# Minibinder design against a Paramecium OTU domain

The target is an OTU domain-containing protein from Paramecium, possibly just one domain of it.

Target sequence: MIDVKGDGNCLFRCVALALQGTQNTHHDFRLMCANIIQENQTLFKDKIHQGMLKQYDPQKDVFQQYVQQVQNGQIMGGLIELQALSLGLNVEFNVEGIGNKLLDIGLSHNPKKQIELCRIKNDKYKDGHYMFKKIHKIKKKK

Starting 77-residue minibinder: MTKEERFIELMQALGMSKEEAERFWEFMQRNGIPFISSGEPKQFVRNLLIKLKVQDEDDEEVKEGMAMLRRMLASLQ

Backbone model:
Amino acid sequence: MIDVKGDGNCLFRCVALALQGTQNTHHDFRLMCANIIQENQTLFKDKIHQGMLKQYDPQKDVFQQYVQQVQNGQIMGGLIELQALSLGLNVEFNVEGIGNKLLDIGLSHNPKKQIELCRIKNDKYKDGHYMFKKIHKIKKKK
Amino acid sequence: MTKEERFIELMQALGMSKEEAERFWEFMQRNGIPFISSGEPKQFVRNLLIKLKVQDEDDEEVKEGMAMLRRMLASLQ
Repeated sequence: MIDVKGDGNCLFRCVALALQGTQNTHHDFRLMCANIIQENQTLFKDKIHQGMLKQYDPQKDVFQQYVQQVQNGQIMGGLIELQALSLGLNVEFNVEGIGNKLLDIGLSHNPKKQIELCRIKNDKYKDGHYMFKKIHKIKKKK
Repeated sequence: MTKEERFIELMQALGMSKEEAERFWEFMQRNGIPFISSGEPKQFVRNLLIKLKVQDEDDEEVKEGMAMLRRMLASLQ
């Protein structure tokens, strides 16, 4: 299990590490994630509410504010972002303790790889922290 | 305009032949790779390279597609 920098980008650092062998490209995956959410409003709009926003402007659309706050880094990243990345990258995510049920909604079509993560929550990481476990090929069942 | 037509038009604008773009589209459908066309052209091609590598980087069709995308990136500055 590999730890990543605890700077609010940990989910995207784990994805960058899994797919590109470095944490340095985490911002690219954050931008990709924001684009996927924006392009798939019918899938995500009902999952997003104003309580998830770090900053709420009542004169602006809640969904658009959420996408912007994911894009600009105000929102760390969680279930919605994992679902968006699963859809856009066609990968399966498994988060220790919740992984299989969390991703059992069929967002990926025919994933060839699974990314395994661990999420911890403690006094240091009160809002949670993701760590990278491994990535492996999914064996097709015949 | 369908998603397929938009994809083919975009890939042709980036330097791929119509026949190549059509084969690329069919490959994407077989592998469940969605077409998401937002962002600037360089980043779109980079993202597509990542998506192909995630599928099966040892597959000969994947290798061919990645080689095409790398040539397209080189021409985009």

The site combines hydrophobic target residues, including Leu19, Phe29, Met32 and Val91, with polar ones such as Glu39, Asn90 and Lys112. The binder initially meets it mainly through its third helix and the flanking loops. Every structure and outcome here is computed, and nothing has been measured. Each round makes two substitutions in the parent, the best binder so far.

1. Pro34Met with Lys53Ser, checked in silico, looks like an upgrade. Binder loop residue 34 trades packing on target Gly88 for Asn40 and Leu87, plausibly because methionine reaches farther. In helix 3, Ser53 makes a backbone hydrogen bond to target Lys113, which the lysine only grazed. Binder Glu57 gains a salt bridge to target Lys137, while Gln55 loses its bond to target Asn90. This becomes the parent.

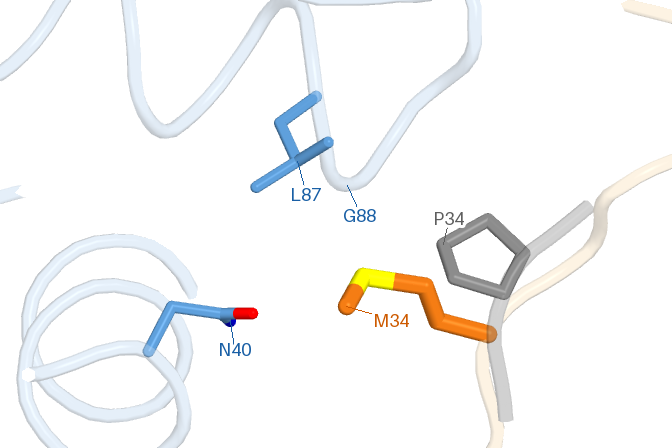
Pro34Met beside target Asn40, Leu87 and Gly88, with the old side chain gray, the new one orange and target residues blue. In every panel, a dashed line is a polar contact in that particular model; the description keeps to bonds found in a majority of the models.

2. The Ile36Val and Glu57Pro variant is predicted to bind about as readily as the parent, which stays. The shorter loop residue 36 shifts from target Ile36 to Asn35. Binder positions 56 and 57 both lose salt bridges to target Lys137, while Val54 picks up target Lys112. Those exposed bridges may be worth little.

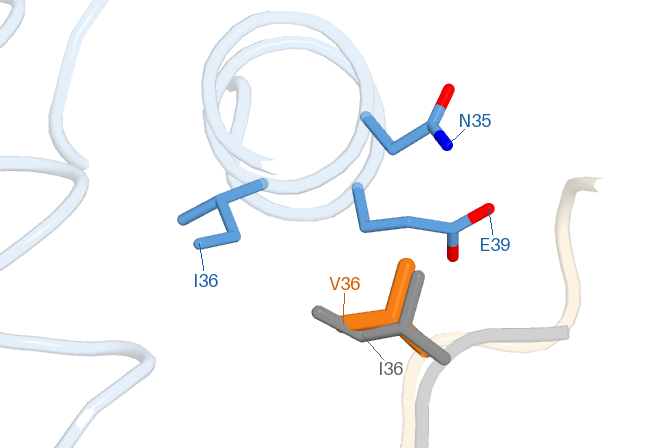
Ile36Val beside target Asn35, Ile36 and Glu39.

3. Predicted affinity after Met34Glu and Ile50Lys turns out far lower, with no reliable placement on the target. Binder Met34 lay against target Asn40 and Leu87, and Ile50, in helix 3, against target Gln20 and Phe29. Burying a charge at either spot is probably costly.

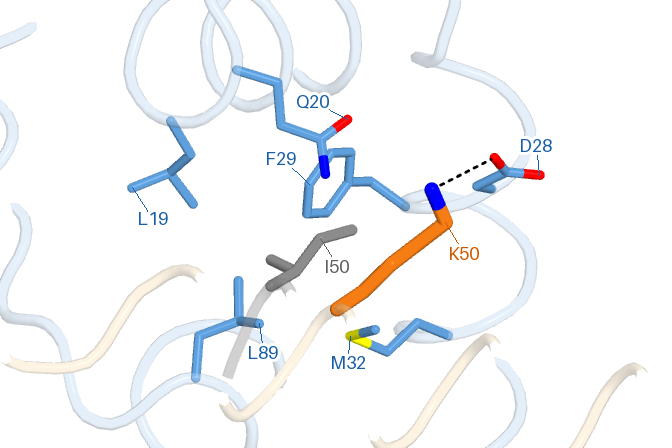
Ile50Lys among target Gln20, Phe29 and Met32.

4. Asp56Trp with Asp58Asn greatly hinders modelled binding, and the docking becomes uncertain. In the loop after helix 3, Asp56 paired with target Lys137 and Asp58 brushed it. Since round 2 tolerates losing that bridge, tryptophan's bulk or the removal of both acids is a likelier cause.

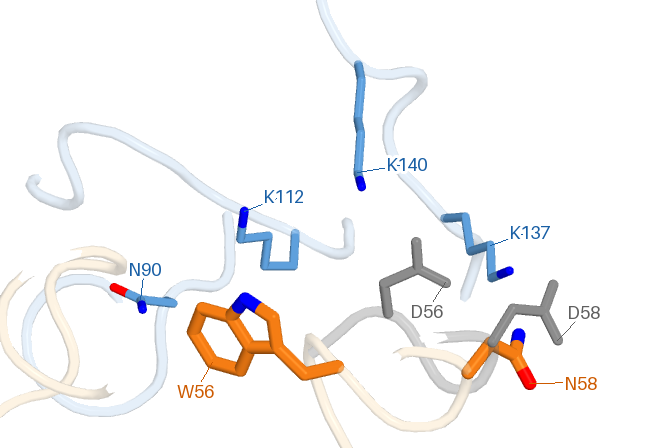
Asp56Trp and Asp58Asn overlaid on the parent's pose, near target Lys112 and Lys137.

5. Under Ile50Leu and Asp58Glu, expected affinity goes down. Leu50 keeps target Gln20 and Phe29 and adds Met32, but Glu58 finds no lasting partner and binder Ser53 loses its bond to target Lys113. These small shifts do not clearly explain the drop.

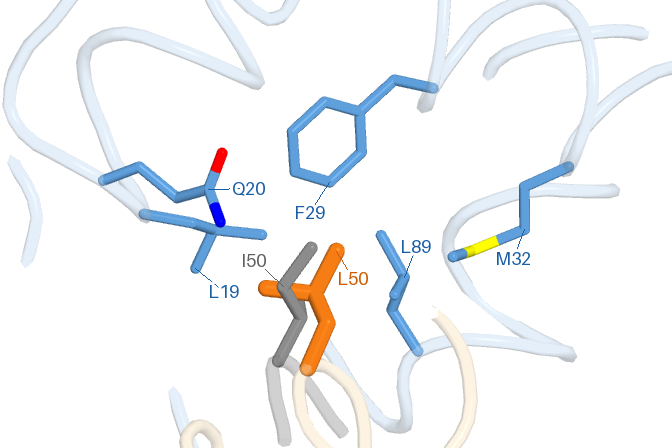
Ile50Leu near target Gln20, Phe29 and Met32.

6. For Ile50Asp with Lys51Tyr, the computed verdict is a large loss, with no dependable pose. Aspartate replaces the hydrocarbon that covered target Phe29, echoing the charge in round 3. Tyrosine also adds a ring in helix 3 where lysine skimmed target Gly88 and Leu89, so either could be responsible.

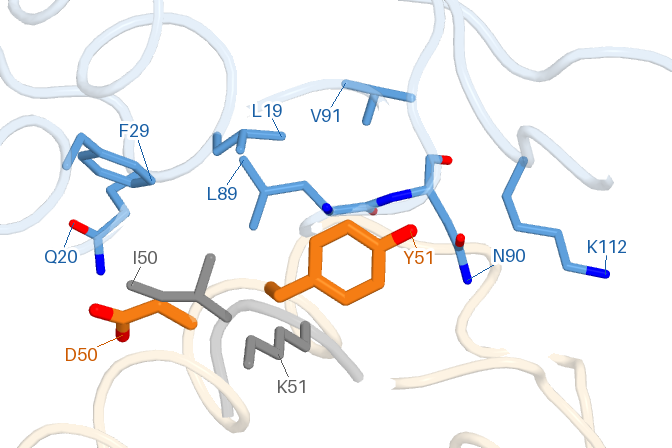
Lys51Tyr and Ile50Asp overlaid on the parent's pose, near target Phe29 and Leu89.

7. Met34Leu with Ile50Val looks like a downgrade in silico. Leu34 keeps target Leu87 but gives up Asn40, and Val50 keeps target Phe29 but gives up Gln20. Although binder Ile36 gains target Glu39, the shorter side chains appear to cover the site less fully.

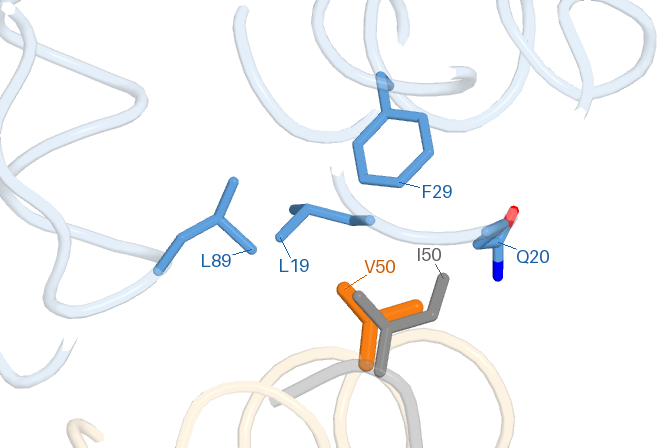
Ile50Val near target Gln20 and Phe29.

8. The Ser37Pro and Arg46Lys variant is predicted to bind more readily than the parent, and replaces it. Neither old residue had a steady partner. Now Pro37 rests on target Glu39, perhaps also stiffening its loop, and Lys46 in helix 3 forms a salt bridge with target Asp28. Binder Ile36 adds target Glu39 and Ile50 adds target Met32, though Ser53 loses its hydrogen bond.

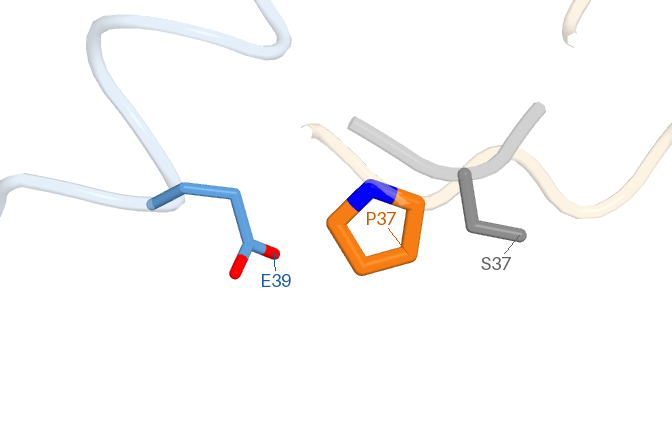
Ser37Pro beside target Glu39.

9. Computed affinity following Met34Ile and Gln55Asp is much lower. Ile34 adds target Gly88 to the existing Leu87 contact, while Asp55, just past helix 3, hardly reaches the target Lys112 that glutamine leaned on. An opposite charge may not make up for lost reach.

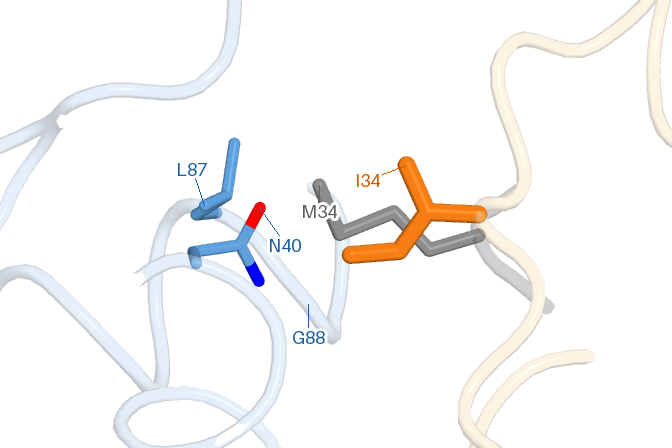
Met34Ile near target Asn40, Leu87 and Gly88.

10. Arg30Tyr with Met34Ile strongly hinders predicted binding. Tyr30, in helix 2, loses arginine's faint contact with target Asn110, and Ile34 again lies on target Leu87 and Gly88. Two large drops now share Ile34, suggesting that its branch near the backbone suits this loop poorly, though it is never tested alone.

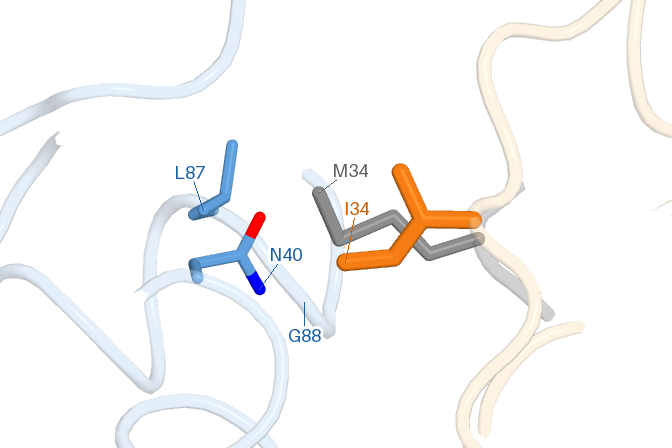
Met34Ile, here in the Arg30Tyr variant, near target Leu87 and Gly88.

11. With Gln43Asn and Val54Ala, modelled affinity goes down. Both shorten helix 3 side chains: Asn43 loses the hydrogen bond to target Asp28, and Ala54 keeps target Leu19 but not Lys113. Binder Gly32 also loses its backbone bond to target Asn90. New hydrogen bonds from binder Ser53 and Gln55 apparently do not compensate.

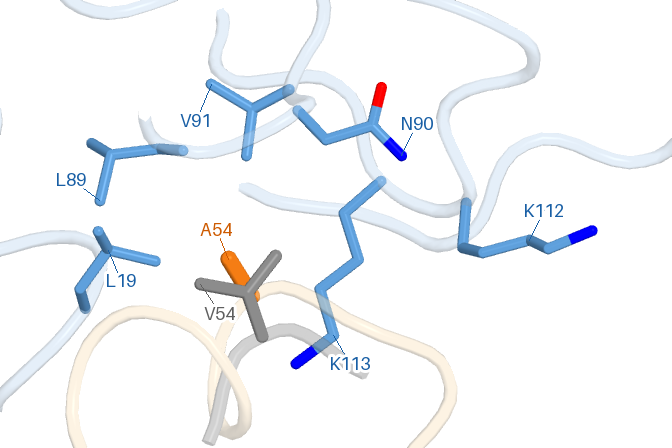
Val54Ala near target Leu19, Val91 and Lys113.

12. For Ile33Met with Lys51Ala, the predicted verdict is a large gain, giving a new parent. Loop residue 33 only grazes target Asn90 before and after, and Ala51 sits lightly by target Gly88 and Leu89, as lysine did, and now Met32. Elsewhere, Lys3 and Arg6 in binder helix 1 gain salt bridges to target Glu39, and Met34 adds target Gly88, while binder Asn31 and Ile36 each lose a contact. Removing a long, charged side chain may let the binder settle better, but the two substitutions cannot be separated.

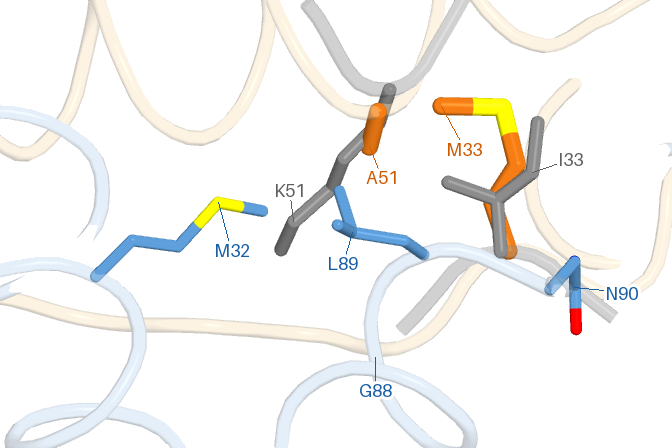
Lys51Ala and Ile33Met near target Met32, Gly88, Leu89 and Asn90.

13. Gly32Asn with Ile36Val looks like a major downgrade in silico. Asn32 loses glycine's backbone bond to target Asn90, Val36 keeps target Met32, Asn35 and Ile36 but loses Gly88, and binder Lys3 loses its salt bridge. Val36 was tolerated in round 2, on an earlier parent, so the loop may depend on glycine's backbone freedom.

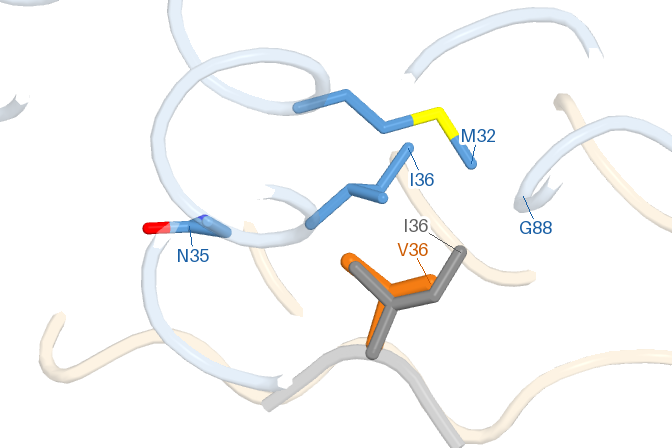
Ile36Val among target Met32, Asn35, Ile36 and Gly88.

14. The Arg6Glu and Ala51Tyr variant is expected to bind far less readily than the parent. Glu6 cannot pair with the like-charged target Glu39. Tyr51 presses on target Met32 and Leu89, but binder Ile36 loses target Met32 and Gly88, and Gly32 loses its bond to target Asn90. Despite new polar contacts elsewhere, the ring may be wedging the loop away.

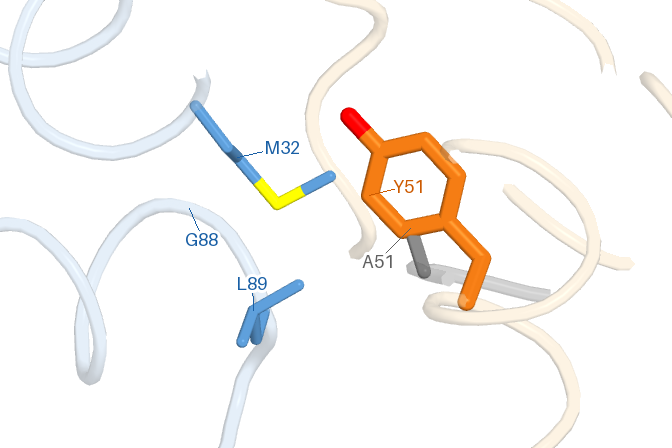
Ala51Tyr near target Met32, Gly88 and Leu89.

15. Predicted affinity after Pro37Ala and Glu57Thr turns out much lower. Ala37 still touches target Glu39 and adds a backbone bond to Asn35, while Thr57 gives up the bridge to target Lys137. Binder Lys3 trades its salt bridge for a hydrogen bond, and the bond to target Asn90 passes from binder Gly32 to Asn31. As Glu57 seemed dispensable in round 2, lost proline rigidity is the likelier cause.

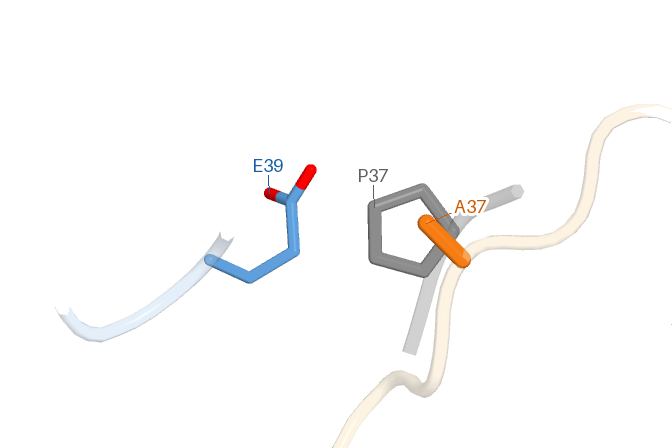
Pro37Ala beside target Glu39.

16. Ala51Trp with Val54Glu severely hinders modelled binding, leaving no trustworthy pose. Tryptophan probably crowds the space by target Met32, Gly88 and Leu89, and glutamate puts a charge where valine packed on target Leu19, Lys112 and Lys113.

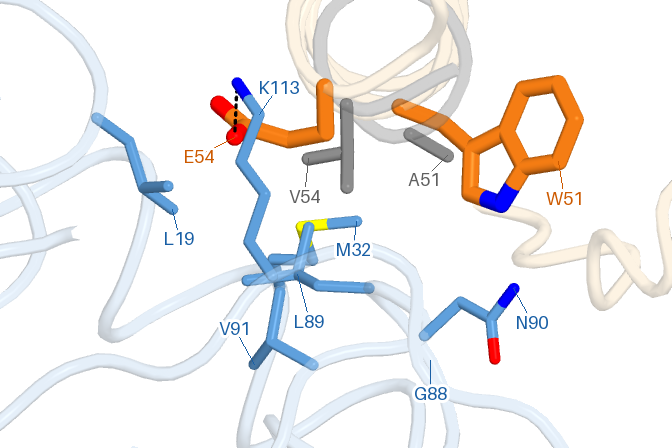
Val54Glu and Ala51Trp near target Leu19, Met32, Leu89 and Lys113.

17. Under Lys3Arg and Val54Asn, computed affinity goes down sharply. Arg3 keeps the bridge to target Glu39 and adds a bond to its backbone. Asn54 leaves valine's partners to touch target Val91 and bond to the Leu89 backbone, while binder Gly32 and Gln43 lose hydrogen bonds. Losing hydrophobic cover on target Leu19 plausibly outweighs the new bonds.

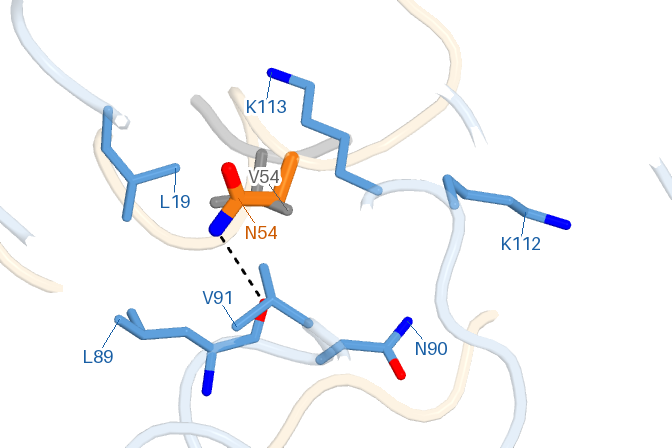
Val54Asn near target Leu19, Leu89 and Val91.

The best design is that of round 12, carrying Ile33Met, Pro34Met, Ser37Pro, Arg46Lys, Lys51Ala and Lys53Ser. It is predicted to bind far better than the start, with a confidently modelled interface.

Final sequence: MTKEERFIELMQALGMSKEEAERFWEFMQRNGMMFIPSGEPKQFVKNLLIALSVQDEDDEEVKEGMAMLRRMLASLQ

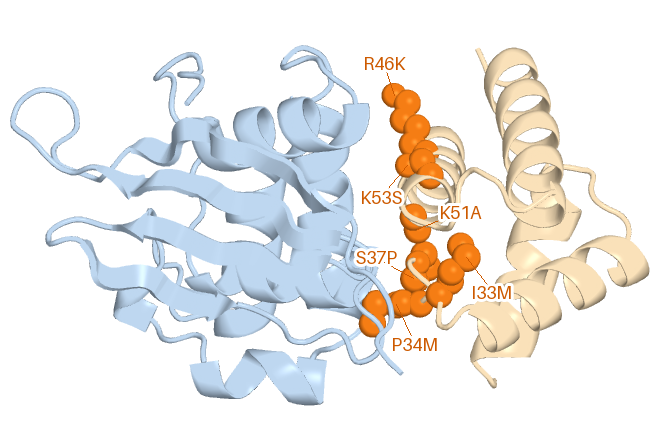
The final complex, target pale blue and binder pale orange, with side chains that differ from the start as orange spheres.

Although every inference rests on paired substitutions, the predictions favor a hydrophobic center: binder Ile50 on target Phe29 and Met32, Val54 on target Leu19, Met34 on target Leu87 and Gly88, and Ile36 on the target helix bearing Met32. They favor small Ala51, flexible Gly32 and rigid Pro37 around it. At the rim, they favor binder Lys3 and Arg6 facing target Glu39, Lys46 and Gln43 reaching target Asp28, and Gln55 against target Lys112. The bridge to target Lys137 appears less important. They disfavor charges at binder positions 34, 50 and 54, isoleucine at 34, aromatic bulk at 51, and shorter or polar replacements for Ile50 and Val54, even when these bring new hydrogen bonds.